The target is a Phage-Barnase-EndoU-ColicinE5/D-RelE like nuclease 2 domain-containing protein from Paenibacillus.

Target sequence: MKENIYALYNGTEYEAGIANDQEVVLRSNDPAVLNRGFILYKGLKYIKKVKRTELTDIYKKYYQAKYKNYQFVVTEDSDDKLLIIATYMDYKICEQLGMEMVDRGVYQKWVQKNEVELSITRKPI

Starting nanobody, numbered sequentially along the chain: EVQLLESGGGEVQPGGSLRLSCAASGFTVSDAYMSWYRQAPGKQREWVSYIGPDGDTDYAESVKGRFTISRDNAKNTLYLQMSSLRAEDTAVYYCAKRIEYPISPGSYYVEFVWGQGTLVTVKP

The predicted pose of the binder on its target:
């Protein structure tokens, strides 16, 4: 799951992009946002450009997964599976969990979504 | 901005040698976790070699004894010296810089900055 920028605006979280130092473009696929000053952009998404000062918060979201009582970072999401990754974890534990080393000290595995407990960490920007 | 530019690829005969270079800008190579990867046609990208800030190196089993990773701090450049090349070494080779983001205590998001790659072809 790629990290993306999000913004909290008037009590609702939107996907966002930084346009410049002072402005942010909010994005949504929900047509109900037309009642909130969004416009349809190229027939694809609803957008609204707002001042950064109008936002309650702007941040990146990171997903983590608890798998077999160990905590991991989620980097990809596909169908019913998640790609979990570990750094600085004991290699013996990674091997016991069936994880593959993909760089020195970096282990990963595709796991079922029903095998993990997901959580979200928000980092302000 | 972090940028990586690979060079030194080309055609060689089996048993030949090549040295790949990766010119870096926007960061100091000797402060970073650096790796070489490769991707053969129709295959997944695979890790080849690693060098860390402390100078520690590591290699995939398939290249141990034949490839040597190094760096030149004055030129801010990473190298891969390849020897005893085989047909199965044919691939696009990529330089990669590891980026780690702390998310919570003991938990890091890891991503890589990649170069555009340089093609190595070992003739049959």
């Amino acid at each position: 799951m790629k990290e993306n920028i999000y913004a909290l605006y008037n009590g609702t979280e939107y996907e966002a992009g930084i346009a410049n130092d002072q402005e942010v473009v909010l994005r949504s696929n929900d047509p109900a946002v037309l009642n909130r000053g969004f416009i349809l952009y190229k027939g694809l998404k609803y957008i609204k450009k707002v001042k950064r000062t109008e936002l309650t918060d702007i941040y990146k979201k990171y997903y983590q997964a608890k798998y077999k009582n160990y905590q991991f970072v989620v980097t990809e999401d596909s169908d019913d599976k998640l790609l979990i990754i570990a750094t600085y974890m004991d290699y013996k534990i990674c091997e016991q969990l069936g994880m593959e080393m993909v760089d020195r000290g970096v282990y990963q595995k595709w796991v079922q979504k029903n095998e993990v407990e997901l959580s979200i960490t928000r980092k302000p920007i | 901005e972090v940028q990586l530019l690979e060079s030194g690829g080309g055609e060689v005969q089996p048993g030949g040698s090549l040295r790949l270079s990766c010119a870096a800008s926007g960061f100091t190579v000797s402060d970073a976790y650096m790796s070489w990867y490769r991707q053969a046609p129709g295959k997944q990208r695979e890790w080849v070699s690693y060098i860390g800030p402390d100078g520690d190196t590591d290699y995939a089993e398939s290249v141990k004894g034949r490839f040597t990773i190094s760096r030149d701090n004055a030129k801010n450049t990473l190298y891969l010296q390849m020897s005893s090349l085989r047909a199965e070494d044919t691939a696009v080779y990529y330089c990669a810089k590891r980026i780690e983001y702390p998310i919570s205590p003991g938990s890091y998001y890891v991503e890589f900055v990649w170069g555009q790659g340089t093609l190595v072809t070992v003739k049959p």

All structures and outcomes here are computed predictions, and none has been measured in an experiment.

What does Tyr50→Glu/Asp58→Gln do in the nanobody's CDR2?

Prediction: The modelled interface deteriorates sharply. In the starting design, both residues lie against target Arg104, and Asp58 forms a salt bridge with it. The mutant has no reliable pose, but losing an aromatic surface and an established ion pair probably leaves that arginine poorly held.

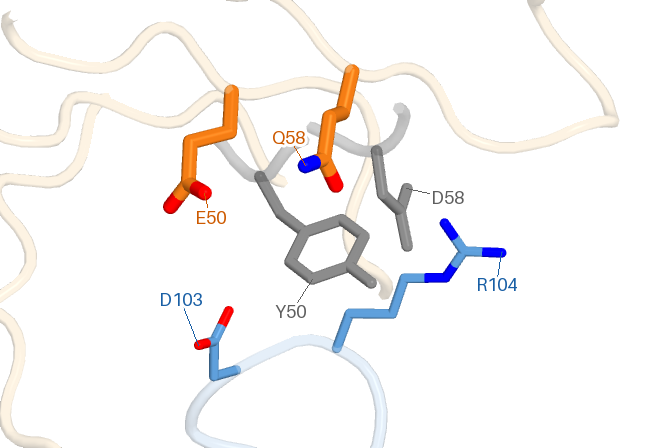
Tyr50→Glu/Asp58→Gln near target Asp103 and Arg104, with old side chains in gray, new ones in orange and target residues in blue. In every panel, a dashed line is a polar contact in that particular model; the text counts only contacts that most of the models share.

How does Tyr33→Trp fare in CDR1?

Prediction: It is expected to reduce affinity. Tyr33 only grazes target Tyr88, so there is little contact to lose. The larger indole may crowd its surroundings, though the mutant's placement is too uncertain to tell.

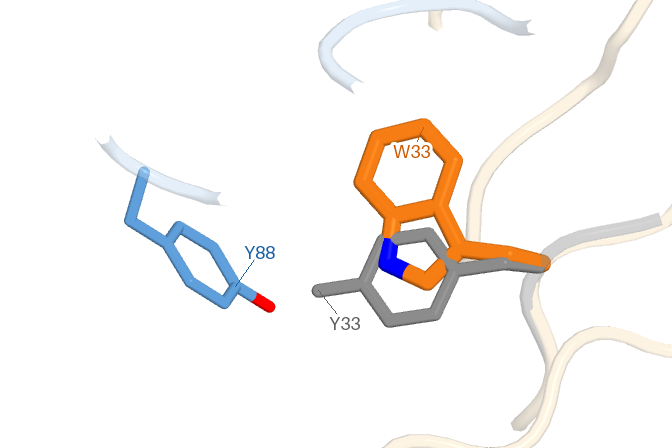
Tyr33→Trp, laid onto the starting pose beside target Tyr88.

What about Tyr50→Phe/Glu111→Asp, in CDR2 and CDR3?

Prediction: Binding is expected to stay about the same, and the starting design remains the running best. Phe50 rests on target Arg104 as tyrosine does, suggesting that the hydroxyl is dispensable. Neither acid at binder position 111 makes a lasting target contact. Elsewhere, binder Tyr37 loses its hydrogen bond to the target's Val102 backbone, and binder Phe112 its contact with target Asp103, at little apparent cost.

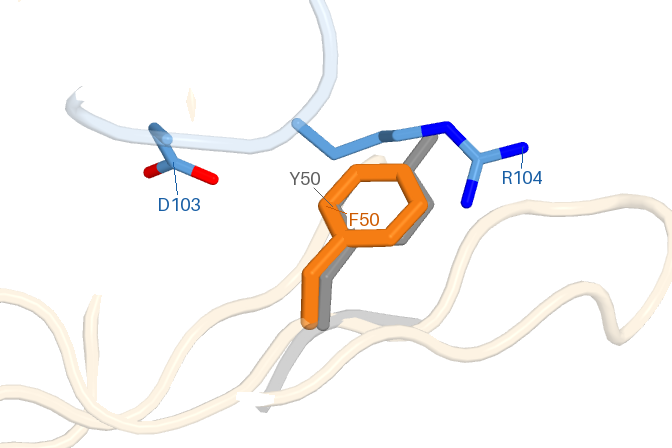
Tyr50→Phe beside target Asp103 and Arg104.

What happens with Tyr108→Phe/Tyr109→Lys in CDR3?

Prediction: The pair is predicted to impair binding. Tyr108 normally leans on target Tyr88, while Tyr109 covers Tyr62, Val73 and Thr75 on the target's strands. A flexible, charged lysine is plausibly a poor replacement for a ring on that patch, but no dependable pose emerges and the two effects cannot be separated.

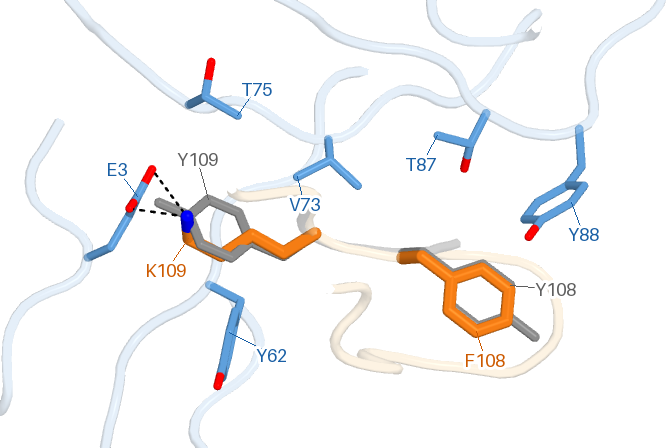
Tyr108→Phe/Tyr109→Lys with target Tyr62, Val73, Thr75 and Tyr88.

How does the same loop respond to Ser107→Glu/Tyr108→Glu?

Prediction: Expected affinity falls steeply. In the running best, Ser107 hydrogen-bonds to target Gln64 and Tyr108 meets target Tyr88. The mutant cannot be placed with confidence. Two adjacent carboxylates may be costly to draw out of water here, especially when one replaces an aromatic contact.

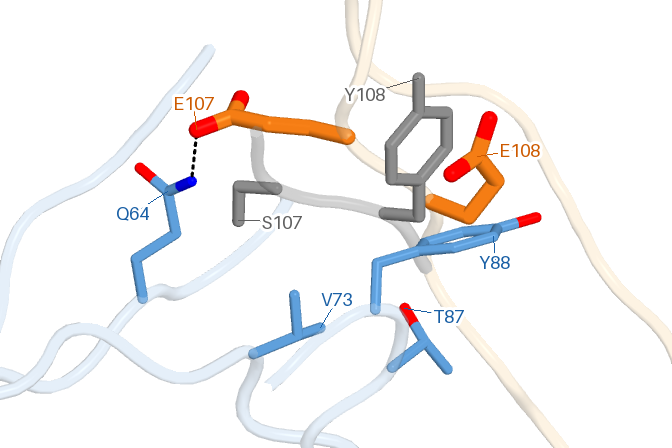
Ser107→Glu/Tyr108→Glu with target Gln64, Val73, Thr87 and Tyr88.

What comes of Ile103→Leu/Tyr108→Phe, also in CDR3?

Prediction: The modelled interface deteriorates. Binder Ile103 nestles among target Tyr62, Gln64, Val73 and Thr121, and its backbone hydrogen-bonds to target Lys123. Leucine branches farther from the backbone and may fit less well, or the hydroxyl of binder Tyr108 may matter. With two substitutions and no trustworthy pose, the cause stays open.

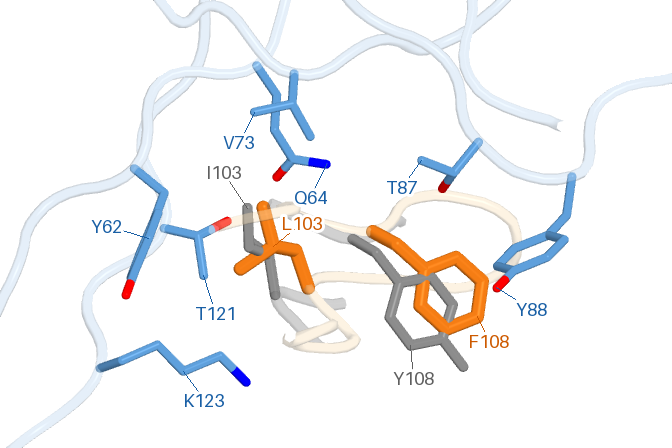
Ile103→Leu/Tyr108→Phe with target Tyr62, Gln64, Val73, Tyr88 and Thr121.

What does Tyr50→Glu do on its own?

Prediction: It is predicted to impair binding severely. Even with binder Asp58 intact, this CDR2 substitution leaves no convincing bound arrangement. Glutamate could in principle pair with target Arg104, but the earlier tolerance of phenylalanine suggests that this position needs a flat ring for the arginine to lie against.

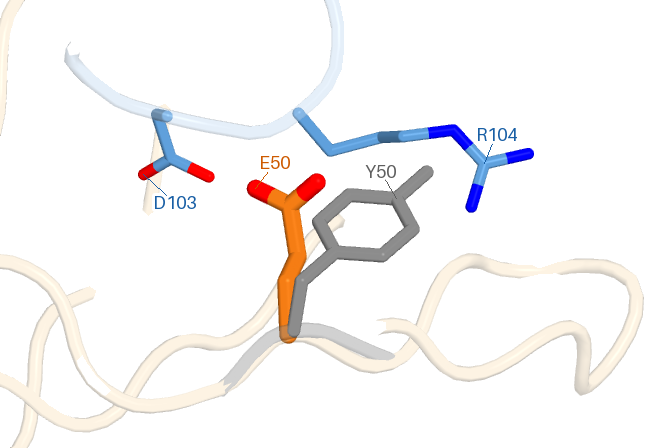
Tyr50→Glu, laid onto the starting pose near target Asp103 and Arg104.

How does Ile103→Val fare in CDR3?

Prediction: The modelled interface improves greatly, and this mutant becomes the running best. Valine keeps the contacts with target Tyr62, Gln64, Val73 and Thr121, although the backbone hydrogen bond to target Lys123 disappears. Binder Tyr108 takes over from Val110 against target Thr87, and binder Ser107 loses its bond to target Gln64. These shifts do not explain so large a gain. Valine may simply fit better, retaining isoleucine's β-branch with one carbon fewer.

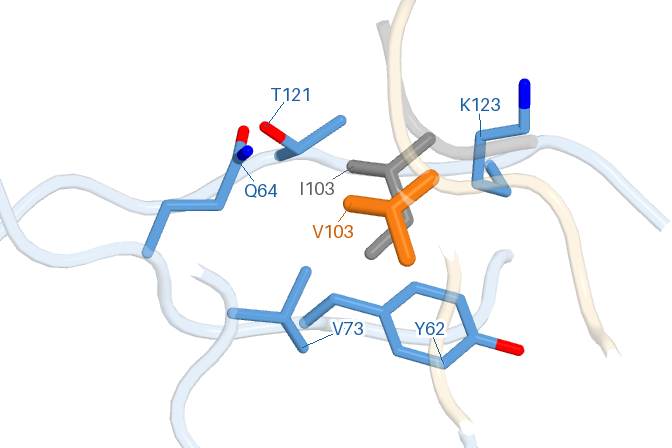
Ile103→Val among target Tyr62, Gln64, Val73, Thr121 and Lys123.

With Val103 carried forward, what is the effect of Asp58→Gly/Arg98→Gly?

Prediction: The pair is expected to reduce affinity greatly. Asp58 in CDR2 adjoins target Arg104, while Arg98 in CDR3 forms a salt bridge with target Asp103 and hydrogen-bonds to the Arg104 backbone. Glycines remove both side chains and may loosen the binder's own backbone, which could explain the lack of a clear pose.

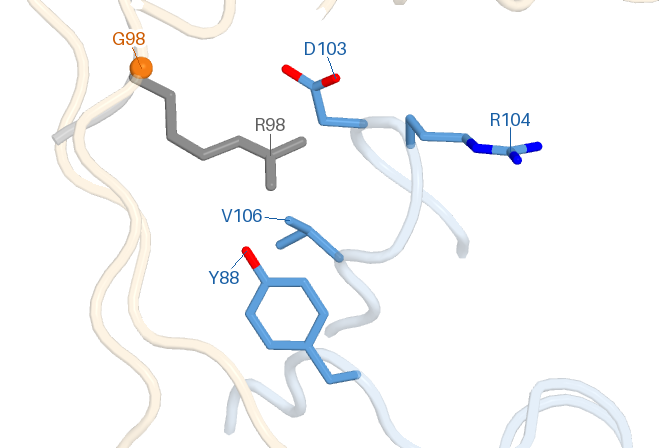
Arg98→Gly, laid onto the running best's pose near target Tyr88, Asp103, Arg104 and Val106.

What follows from Val103→Thr/Tyr109→Leu in CDR3?

Prediction: The modelled interface deteriorates markedly. Both original side chains touch target Tyr62 and Val73. Threonine resembles valine in shape but brings a hydroxyl to this largely nonpolar patch, and leucine lacks tyrosine's broad face. Either could be responsible, and the mutant's pose is unresolved.

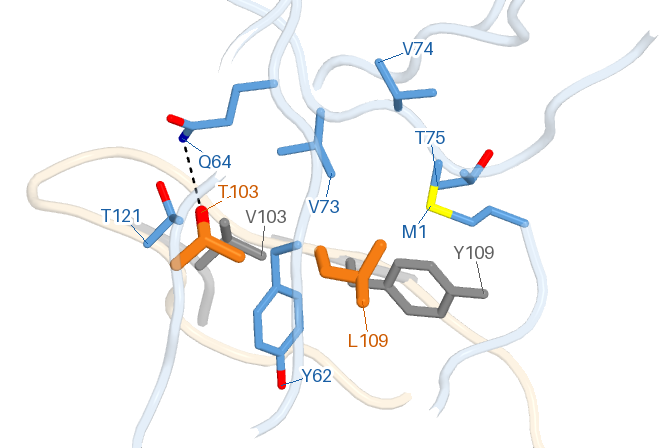
Val103→Thr/Tyr109→Leu with target Tyr62, Gln64, Val73, Thr75 and Thr121.

What does reversing a CDR3 charge with Glu111→Arg do?

Prediction: Expected affinity is essentially unchanged, so the substitution is not kept. In the running best, Glu111 sits near the like-charged target Glu3. Arginine removes that pairing but finds no stable partner on the target, and binder Tyr37 loses its hydrogen bond to target Asp103. Charge at this position seems to matter little.

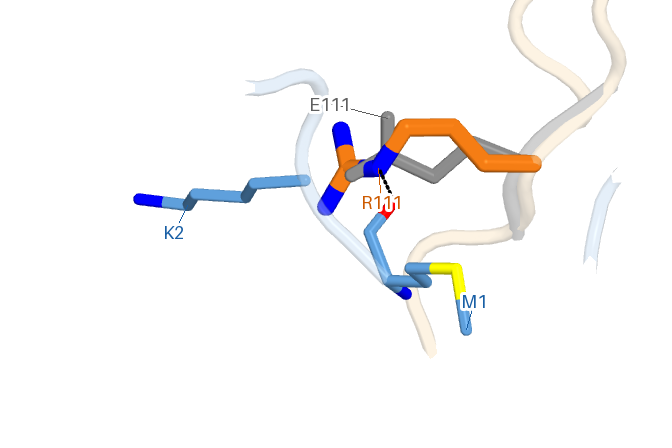
Glu111→Arg near target Met1 and Lys2.

How about Ser35→Pro in CDR1?

Prediction: This is predicted to impair binding heavily. Ser35 donates a hydrogen bond to target Asp103. Proline has neither a hydroxyl nor a backbone NH, so it probably both removes that bond and disturbs the local fold, though there is no reliable structure to confirm this.

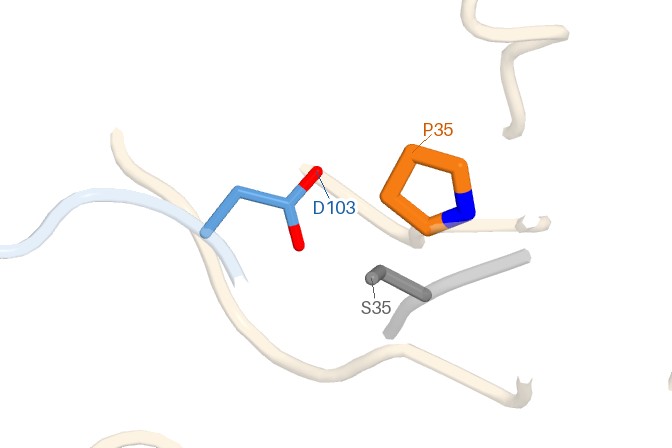
Ser35→Pro beside target Asp103.

What happens with Phe112→Tyr in CDR3?

Prediction: It is expected to enhance affinity, and Tyr112 joins Val103 in the running best. The ring still lies against target Asp103 and now adds a hydrogen bond to it, a likely source of the gain even though binder Tyr37 gives up its own bond to that aspartate. Binder Arg98 and Tyr101 also pick up contacts with target Val106 and Tyr62, respectively.

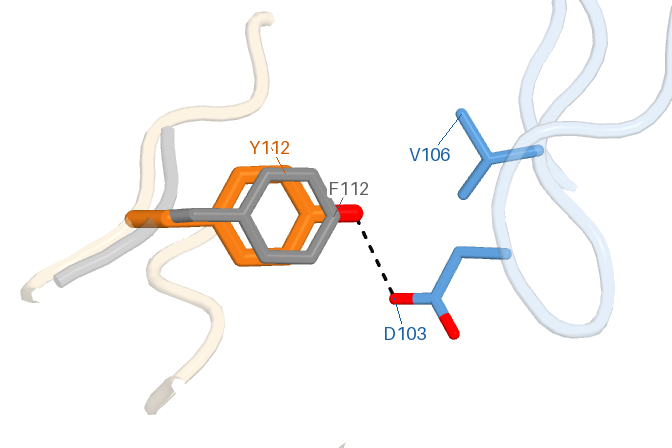
Phe112→Tyr with target Asp103 and Val106.

Where does Glu100→Ala/Tyr108→Phe, again in CDR3, take the design?

Prediction: The modelled interface deteriorates. Glu100 hydrogen-bonds to target Tyr88 and rests against it, whereas alanine hardly reaches it. Phe108 keeps its own contact with Tyr88 but loses the packing and backbone hydrogen bond to target Thr87. The recently gained contacts of binder Arg98 and Tyr101 vanish, while those of Tyr37, Ser107 and Val110 return. A looser hold on target Thr87 and Tyr88 is the likely cost, with neither substitution singled out.

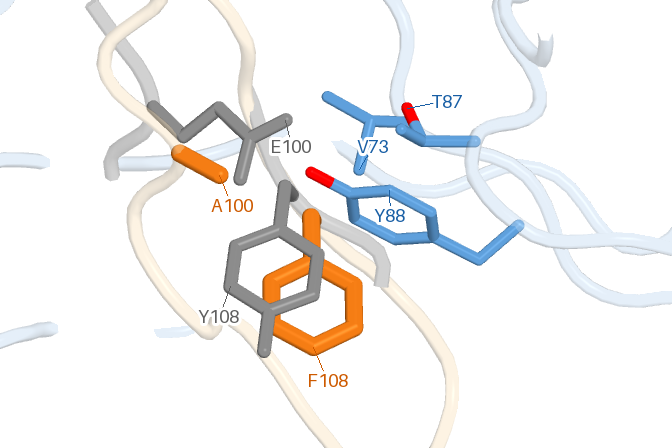
Glu100→Ala/Tyr108→Phe with target Val73, Thr87 and Tyr88.

What comes of Tyr33→Ile/Ser107→Gln, in CDR1 and CDR3?

Prediction: The pair is predicted to improve binding, and both substitutions enter the running best. Ile33, like the tyrosine before it, only brushes target Tyr88. Ser107 by now merely skims the target, but the longer glutamine hydrogen-bonds to the backbone of target Gln71 and lies along Gln71 and Phe72. That reach is a plausible explanation, although a contribution from Ile33 cannot be excluded.

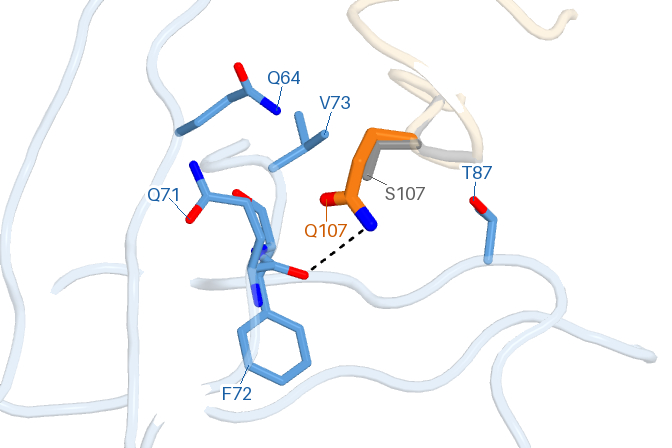
Ser107→Gln with target Gln64, Gln71, Phe72, Val73 and Thr87.

What does Glu100→Val do in CDR3?

Prediction: It is expected to reduce affinity and is not kept. Valine makes only glancing contact with target Tyr88 and cannot replace glutamate's hydrogen bond. Binder Arg98 also leaves target Val106, and binder Tyr108 loses its backbone bond to target Thr87, while binder Tyr37 and Val110 regain contacts. Together with the alanine mutant, this suggests that position 100 needs length and a polar tip.

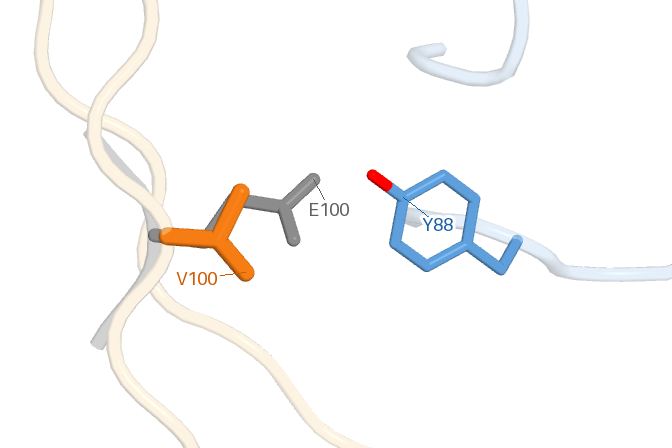
Glu100→Val beside target Tyr88.

The best design overall carries Tyr33→Ile/Ile103→Val/Ser107→Gln/Phe112→Tyr. Its interface is modelled with confidence, and it is predicted to bind far better than the starting nanobody.

Final sequence: EVQLLESGGGEVQPGGSLRLSCAASGFTVSDAIMSWYRQAPGKQREWVSYIGPDGDTDYAESVKGRFTISRDNAKNTLYLQMSSLRAEDTAVYYCAKRIEYPVSPGQYYVEYVWGQGTLVTVKP

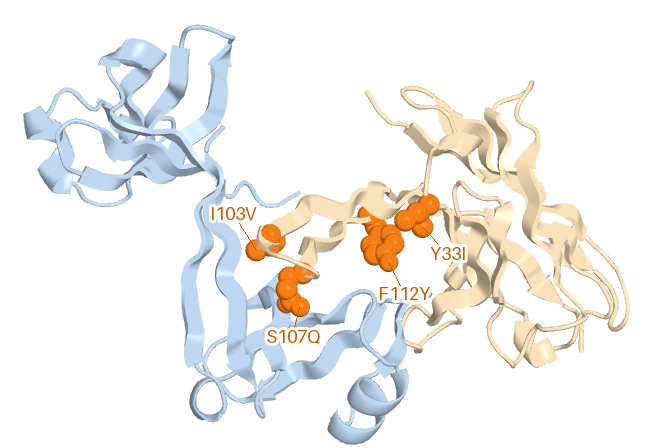
The final complex, with the target in pale blue, the binder in pale orange and side chains that differ from the start as orange spheres.

The predictions favor a binder that holds both the target's Asp103–Arg104 segment and the face of its strands. Target Asp103 is best surrounded by hydrogen-bond donors and a positive charge, supplied by binder Ser35, framework Trp47, Tyr112 and Arg98. Target Arg104 calls for an aromatic ring at binder position 50, with the binder's Asp56 and Asp58 nearby.

Over target Tyr62 and Val73, the models prefer a small, nonpolar, β-branched valine at binder position 103, alongside Tyr109. Binder Glu100 and Tyr108 supply a hydrogen bond and packing at target Tyr88, and a long, neutral Gln107, favored together with Ile33, extends the interface to target Gln71 and Phe72. Binder position 111 tolerates either charge.

In the binder, the predictions argue against glutamate at 50, proline at 35, tryptophan at 33 and a short nonpolar residue at 100. On the evidence of paired substitutions, they also discourage glycines at 58 and 98, acids at 107 and 108, leucine or threonine at 103, and giving up the tyrosine at 108 or 109.